Interviewer: The target is a bacterial phosphomevalonate dehydratase small subunit-like domain-containing protein: MTAAHRTGYTVDRATGSDVEAEALVSPVAFSARYDLDRETGIVSRTGHPLQGRSVAGRILVAPGVQGGVAAGWAFLSMRGLGVGPSGLVFGAVNPVMVQGAVTAGIPIVAGVDPAFFDDVRSGDRIRISPRSFRVTVLR

The starting design is a 92-residue minibinder: SRREEANEAIMRFINKGLDLLDEYDAMFNAGEISAEEFSRAKIGLMAILFTLKALAIEGDPPYVDRLAELIREYGLEELVEALRELREKYFQ

Where do they meet?

Designer: The binder's first two helices cover a largely nonpolar target patch around Trp73, Leu76, Ser77 and Leu81, bordered by loops carrying Arg33, Arg38 and Glu39. All structures and binding outcomes here are computed, not measured.

Interviewer: In the first round, is the binder expected to keep, gain or lose binding with Ile14Met/Asp22Ala/Leu49Ala?

Designer: Likely to lose a great deal. In the starting design, Ile14 touches target Leu76 and Ser77, Asp22 pairs with target Arg33, and Leu49 meets target Trp73. The variant has no reliable pose, perhaps because alanine supplies neither charge nor reach.

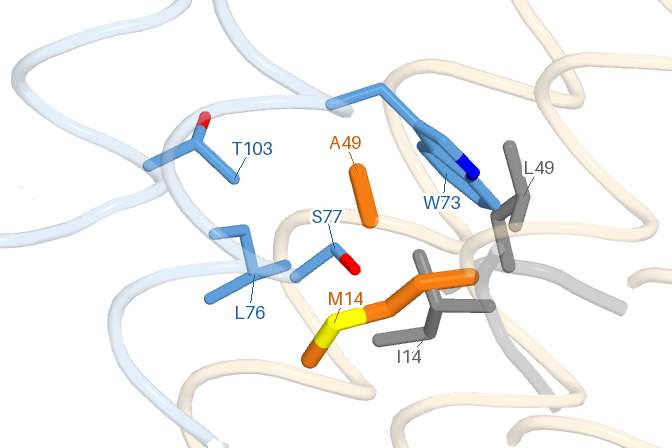
Ile14Met/Leu49Ala near target Trp73, Leu76 and Ser77, with old side chains gray, new ones orange and target residues blue. Dashes in these pictures mark polar contacts in a single prediction; the text follows the consensus of the predictions, so the two can differ.

Interviewer: How would you categorise Phe13Tyr/Leu49Tyr/Phe50Pro?

Designer: Strongly affinity-reducing, by prediction. Phe13 has no steady contact, but Leu49 and Phe50 both lie against target Trp73. Reshaping them together may be why no convincing complex emerges.

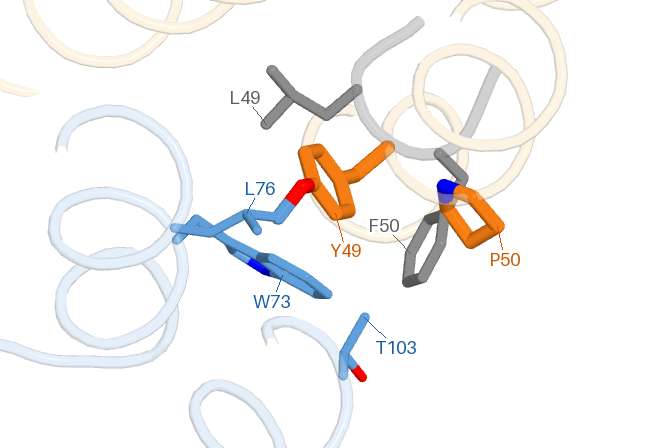
Leu49Tyr/Phe50Pro beside target Trp73, Leu76 and Thr103.

Interviewer: Is Asn7His/Lys53Arg expected to increase affinity?

Designer: No; a large decrease is expected. Asn7 and Lys53 hydrogen-bond to the target backbone at Gly80 and Thr103, respectively, and the lysine also rests on target Trp73 and Leu76. The variant's placement is uncertain; arginine's broader tip may fit poorly.

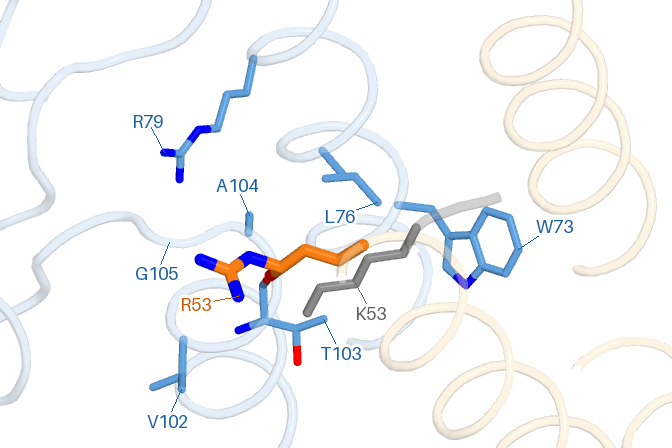
Lys53Arg among target Trp73, Leu76 and Thr103.

Interviewer: Does Glu8Arg/Phe50Pro hold the target more firmly than the running best?

Designer: No, less firmly, the prediction says. Glu8 originally touches target Leu81, and Phe50 target Trp73. Without a dependable new pose, the contacts cannot say which substitution costs more.

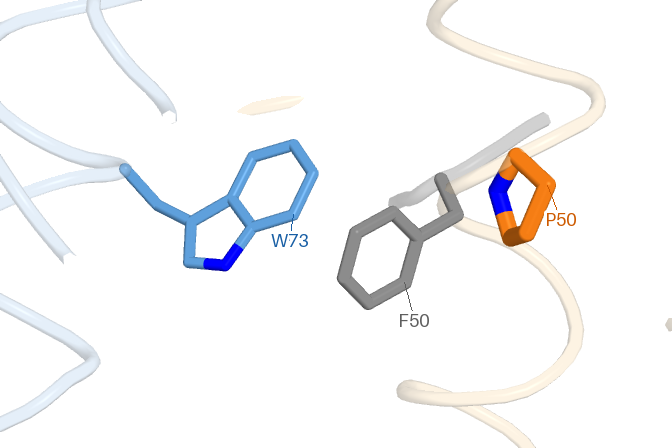
Phe50Pro by target Trp73, overlaid on the earlier pose.

Interviewer: Would Asn7Glu/Leu18Phe keep, gain or lose binding?

Designer: Likely to lose heavily. Leu18 fits among target Arg38, Trp73 and Ala74, where phenylalanine may be crowded, and glutamate cannot donate Asn7's hydrogen bond to the target backbone. No clear binding arrangement results.

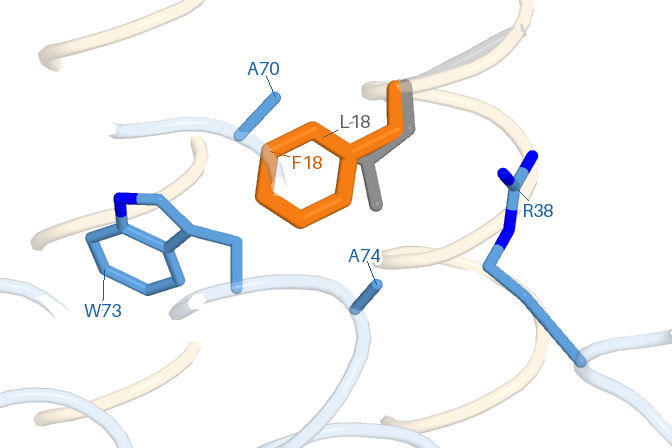
Leu18Phe among target Arg38, Trp73 and Ala74, overlaid on the earlier pose.

Interviewer: Which category fits Ile14Leu/Lys53Ser?

Designer: Predicted to be sharply affinity-reducing. The pose is unresolved, but serine seems too short to replace Lys53's packing and its bond to target Thr103. Leucine also changes the branching beside target Leu76 and Ser77.

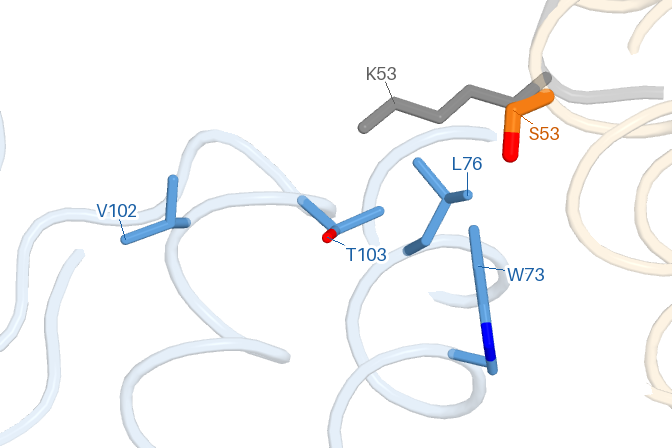
Lys53Ser near target Trp73, Leu76 and Thr103.

Interviewer: Should Met46Leu/Lys53Ala raise affinity?

Designer: No; a steep drop is expected. Both original residues touch target Trp73, so shortening them plausibly uncovers its ring, and alanine has no amine to offer target Thr103. The variant cannot be placed with confidence.

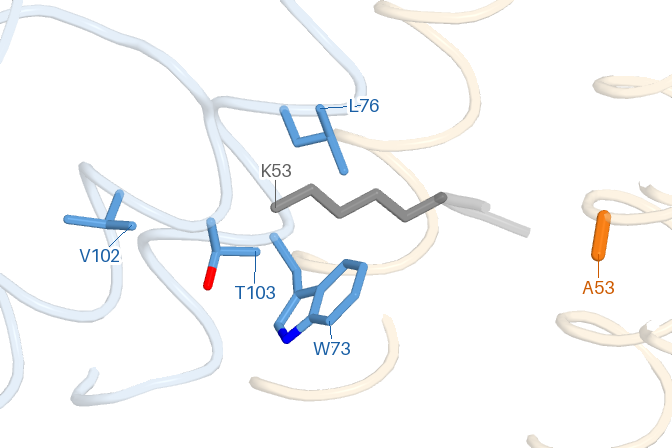
Lys53Ala near target Trp73 and Thr103, overlaid on the earlier pose.

Interviewer: Is the target held more firmly with Ile14Met/Asn15Ser/Phe50Lys?

Designer: No, far less firmly, as modelled, and with no settled pose. Serine may fall short of Asn15's hydrogen-bond partners, target Glu39 and Ser77, while lysine replaces an aromatic neighbour of target Trp73 with a charge.

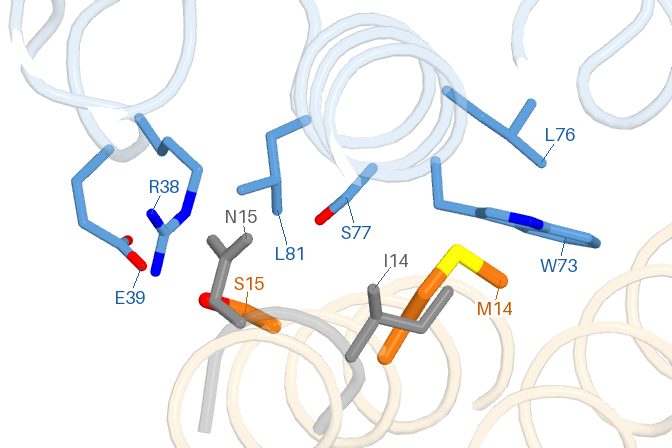
Ile14Met/Asn15Ser facing target Glu39, Leu76 and Ser77.

Interviewer: What should happen to binding with Glu8Arg/Val80Ala?

Designer: A gain is likely, so this replaces the starting design as the running best. Arg8 touches target Leu81 as glutamate did, and binder Leu18 adds contact with target Ala70. Binder position 80, in helix 4, has no steady contact before or after. Arginine might suit the nearby negative charge of target Glu39, but neither substitution is isolated.

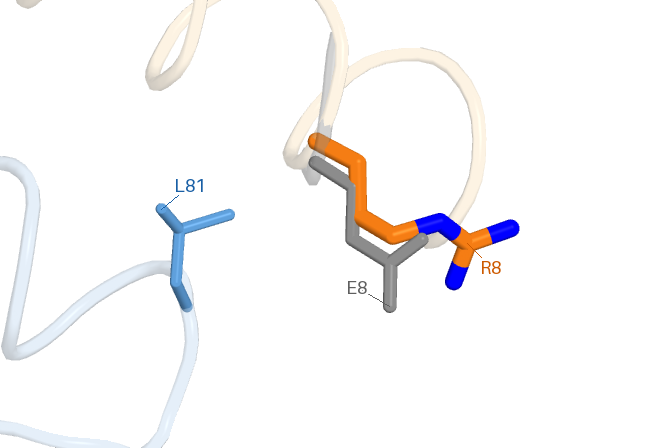
Glu8Arg beside target Leu81.

Interviewer: How would you class Arg12Asp/Leu18Ser/Lys53Glu?

Designer: Strongly affinity-reducing in the prediction, leaving no trustworthy pose. Arg12 forms a salt bridge with target Glu39, which aspartate would probably repel. Serine gives up Leu18's nonpolar bulk, and glutamate cannot donate Lys53's hydrogen bond.

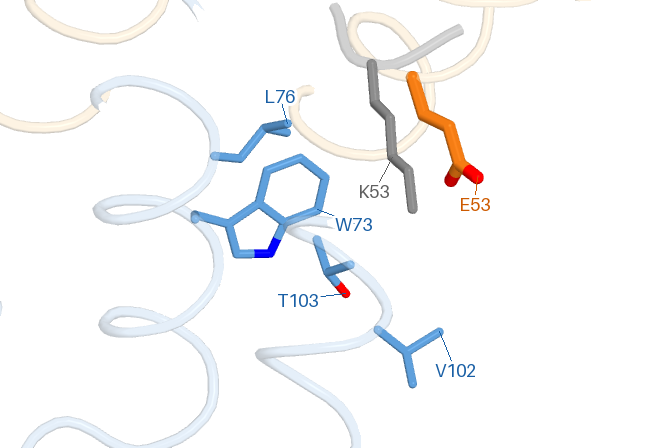
Lys53Glu near target Trp73 and Thr103, overlaid on the earlier pose.

Interviewer: Is an increase in affinity expected from Arg8Trp/Met11Gln?

Designer: No; a large decrease is expected. Arg8 leans on target Leu81, and Met11 spans target Ser77, Gly80 and Leu81. Polar glutamine may suit that surface poorly, or tryptophan may crowd it; the new complex is too uncertain to tell.

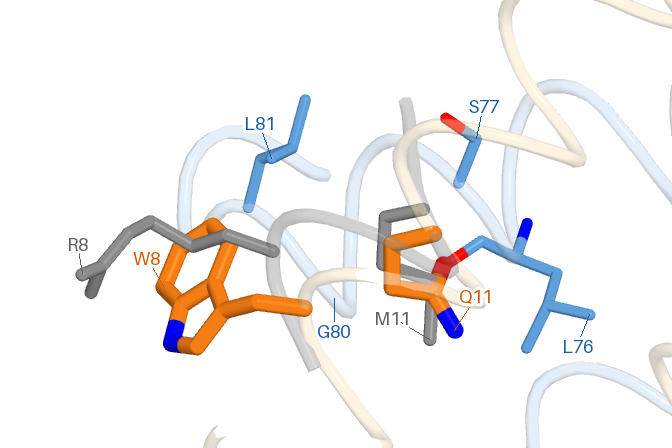
Arg8Trp/Met11Gln by target Ser77, Gly80 and Leu81.

Interviewer: Does Asp22Trp/Met46Phe bind more firmly than the running best?

Designer: Yes, more firmly by prediction, and both carry forward. Trp22 trades the salt bridge for packing against target Arg33 and Arg38, a hydrogen bond from its backbone to Arg33, and another to the backbone of target Val69. Binder position 46 moves from target Trp73 to Val69 and Ala70. The two rings plausibly bury more surface.

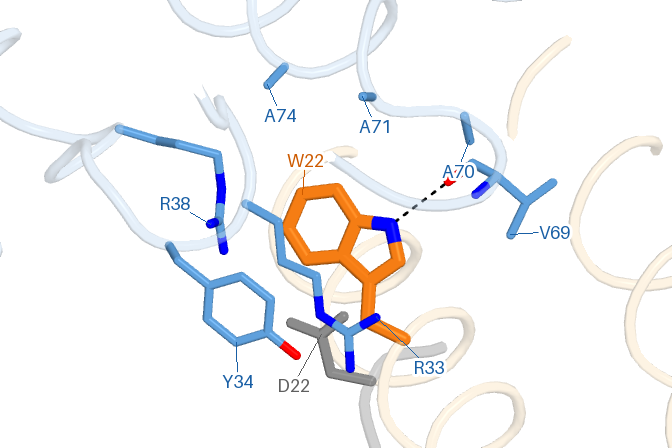
Asp22Trp among target Arg33, Arg38 and Val69.

Interviewer: Would Leu49Ile/Lys53Arg keep, gain or lose binding?

Designer: Likely to lose a lot. Ile49 still meets target Trp73, but Arg53 only grazes target Leu76 and Thr103, losing lysine's backbone hydrogen bond and its contact with Trp73. That points to the arginine, without proving it responsible.

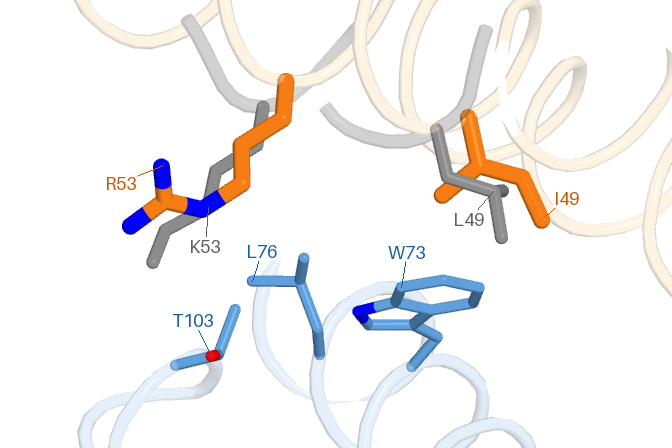
Leu49Ile/Lys53Arg beside target Trp73, Leu76 and Thr103.

Interviewer: Where does Arg8Tyr/Asp25Asn fall?

Designer: It is computed to be severely affinity-reducing. In the running best, Arg8 touches target Leu81 and Asp25 forms a salt bridge with target Arg33. The variant finds no clear pose, possibly because neutral asparagine gives up that charge pairing.

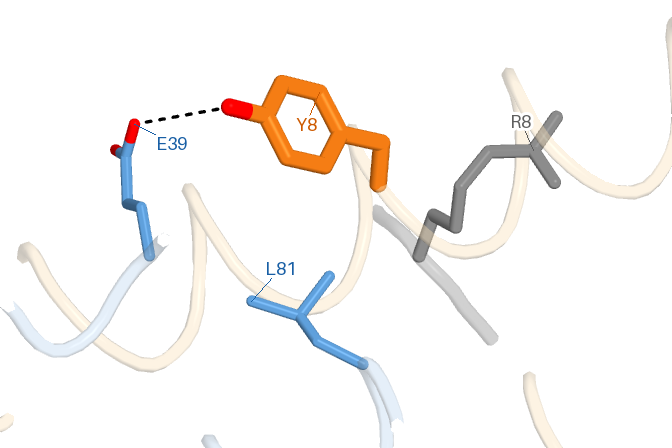
Arg8Tyr near target Glu39 and Leu81.

Interviewer: Should Arg3Glu/Trp22Asp increase affinity?

Designer: No; a decrease is expected. Asp22 recovers the salt bridge with target Arg33, and binder Leu18 regains target Arg38, but tryptophan's packing and hydrogen bonds disappear. Binder position 3 has no steady contact either way, though its charge reversal could matter.

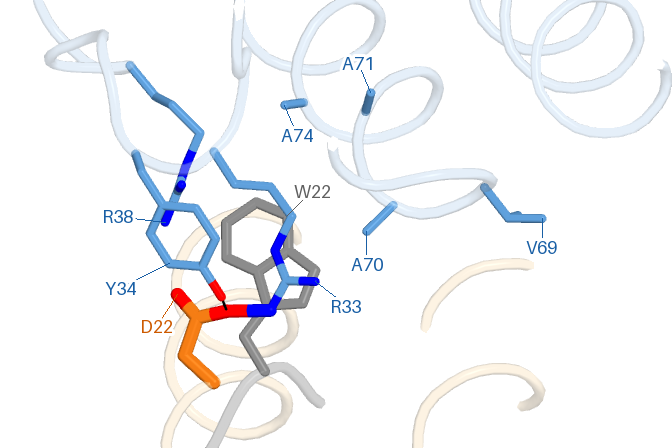
Trp22Asp among target Arg33, Tyr34, Arg38 and Val69.

Interviewer: Does Trp22Asp/Phe50Pro/Pro62Ala leave the target more firmly bound?

Designer: Yes, more firmly as modelled, making it the running best. Asp22 now pairs with both target Arg33 and Arg38, and Pro50 keeps contact with target Trp73. Binder Met11 and Leu18 pick up target Leu76 and Arg38, respectively, while Asn7 and Asn15 lose hydrogen bonds to target Gly80 and Arg38.

Binder position 62, in helix 3, makes no steady contact, though alanine might stabilise that helix. Trp22Asp and Phe50Pro also appear in losing variants, so their surroundings seem to matter.

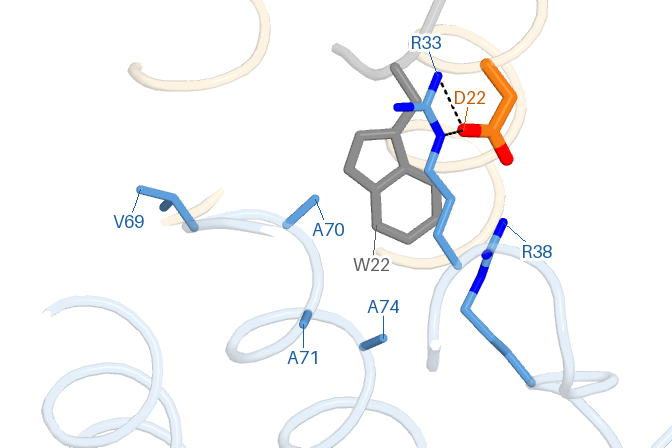
Trp22Asp facing target Arg33, Arg38 and Ala70.

Interviewer: What is the outlook for binding with Asp22Gln/Phe46Val?

Designer: A large loss is likely. Gln22 forfeits the salt bridges and only brushes target Arg33, while Val46 keeps target Val69 but loses Trp73, which Phe46 reaches in the running best. The binder shifts, with Ile14 gaining target Trp73 and Leu76 as Arg8 and Met11 leave target Leu81. Charge and bulk here may anchor the whole interface.

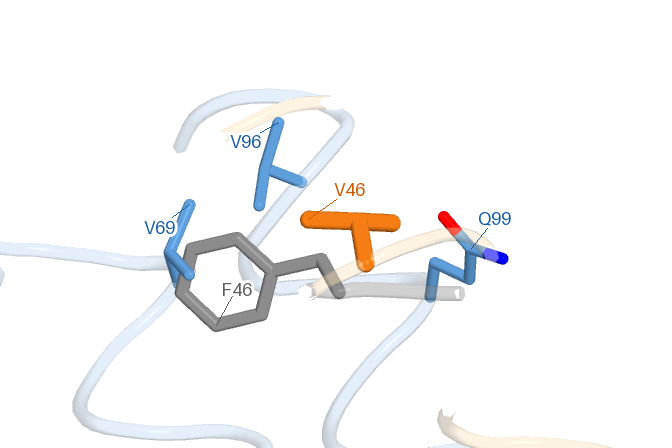
Phe46Val near target Val69, Val96 and Gln99, with the old binder overlaid on the new pose.

Interviewer: How would you categorise Met11His/Phe46Val/Lys53Phe?

Designer: Predicted to be strongly affinity-reducing. No credible pose emerges, perhaps because the substitutions together disturb Met11's packing around target Leu76 and Leu81, Phe46's reach to target Trp73, and Lys53's bond to target Thr103.

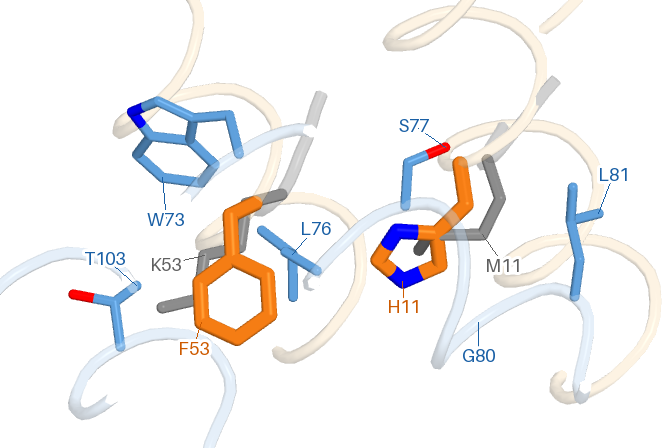
Met11His/Lys53Phe by target Trp73, Leu76, Leu81 and Thr103.

Interviewer: Is Arg8Met/Arg12Tyr expected to raise affinity?

Designer: No; a major decrease is expected. Both arginines rest on target Leu81, and Arg12 pairs with target Glu39. The new placement is unreliable, but losing positive charge near that glutamate is a plausible cause.

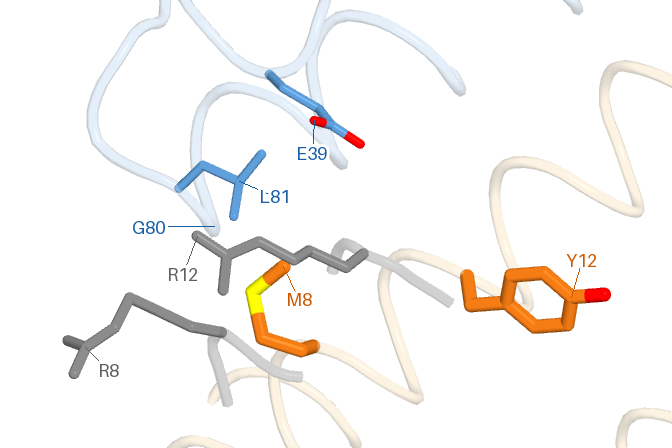
Arg8Met/Arg12Tyr near target Glu39, Gly80 and Leu81.

Interviewer: Which design is best overall?

Designer: The one from round sixteen, predicted to bind far better than the start and differing from it by Glu8Arg/Met46Phe/Phe50Pro/Pro62Ala/Val80Ala: SRREEANRAIMRFINKGLDLLDEYDAMFNAGEISAEEFSRAKIGLFAILPTLKALAIEGDPAYVDRLAELIREYGLEELAEALRELREKYFQ

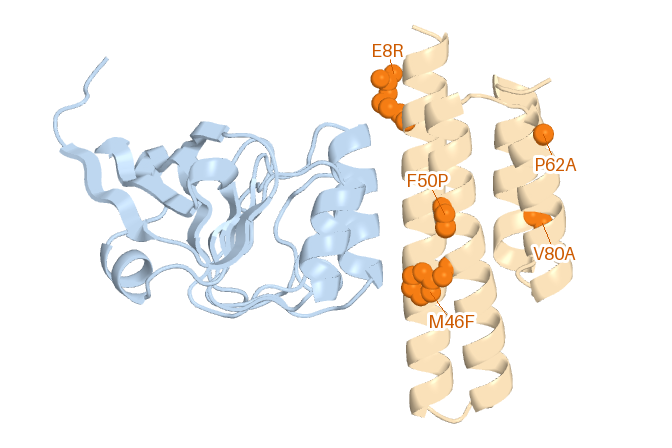
The final complex, with the target pale blue, the binder pale orange and side chains that differ from the start as orange spheres.

Interviewer: What does this target want from a binder?

Designer: The predictions favor a nonpolar centre with matching charges around it. Binder Leu18, Phe46, Leu49 and Pro50 surround target Trp73, while Met11 and Ile14 cover the area around target Ser77. Lys53 supplies both a slender chain for packing and an amine for the backbone of target Thr103.

At the edges, they favor binder Arg8 and Arg12 over target Leu81, with Arg12 pairing with target Glu39 and Asn15 hydrogen-bonding to target Glu39 and Ser77. Binder Asp19, Asp22 and Asp25 answer target Arg33 and Arg38, although tryptophan can also serve at position 22.

Substitutions come in groups here, so individual preferences are inferences. Still, the predictions argue against replacing Lys53, putting small or polar side chains at binder positions 11, 18 and 46, or removing the charges at 8, 12 and 25.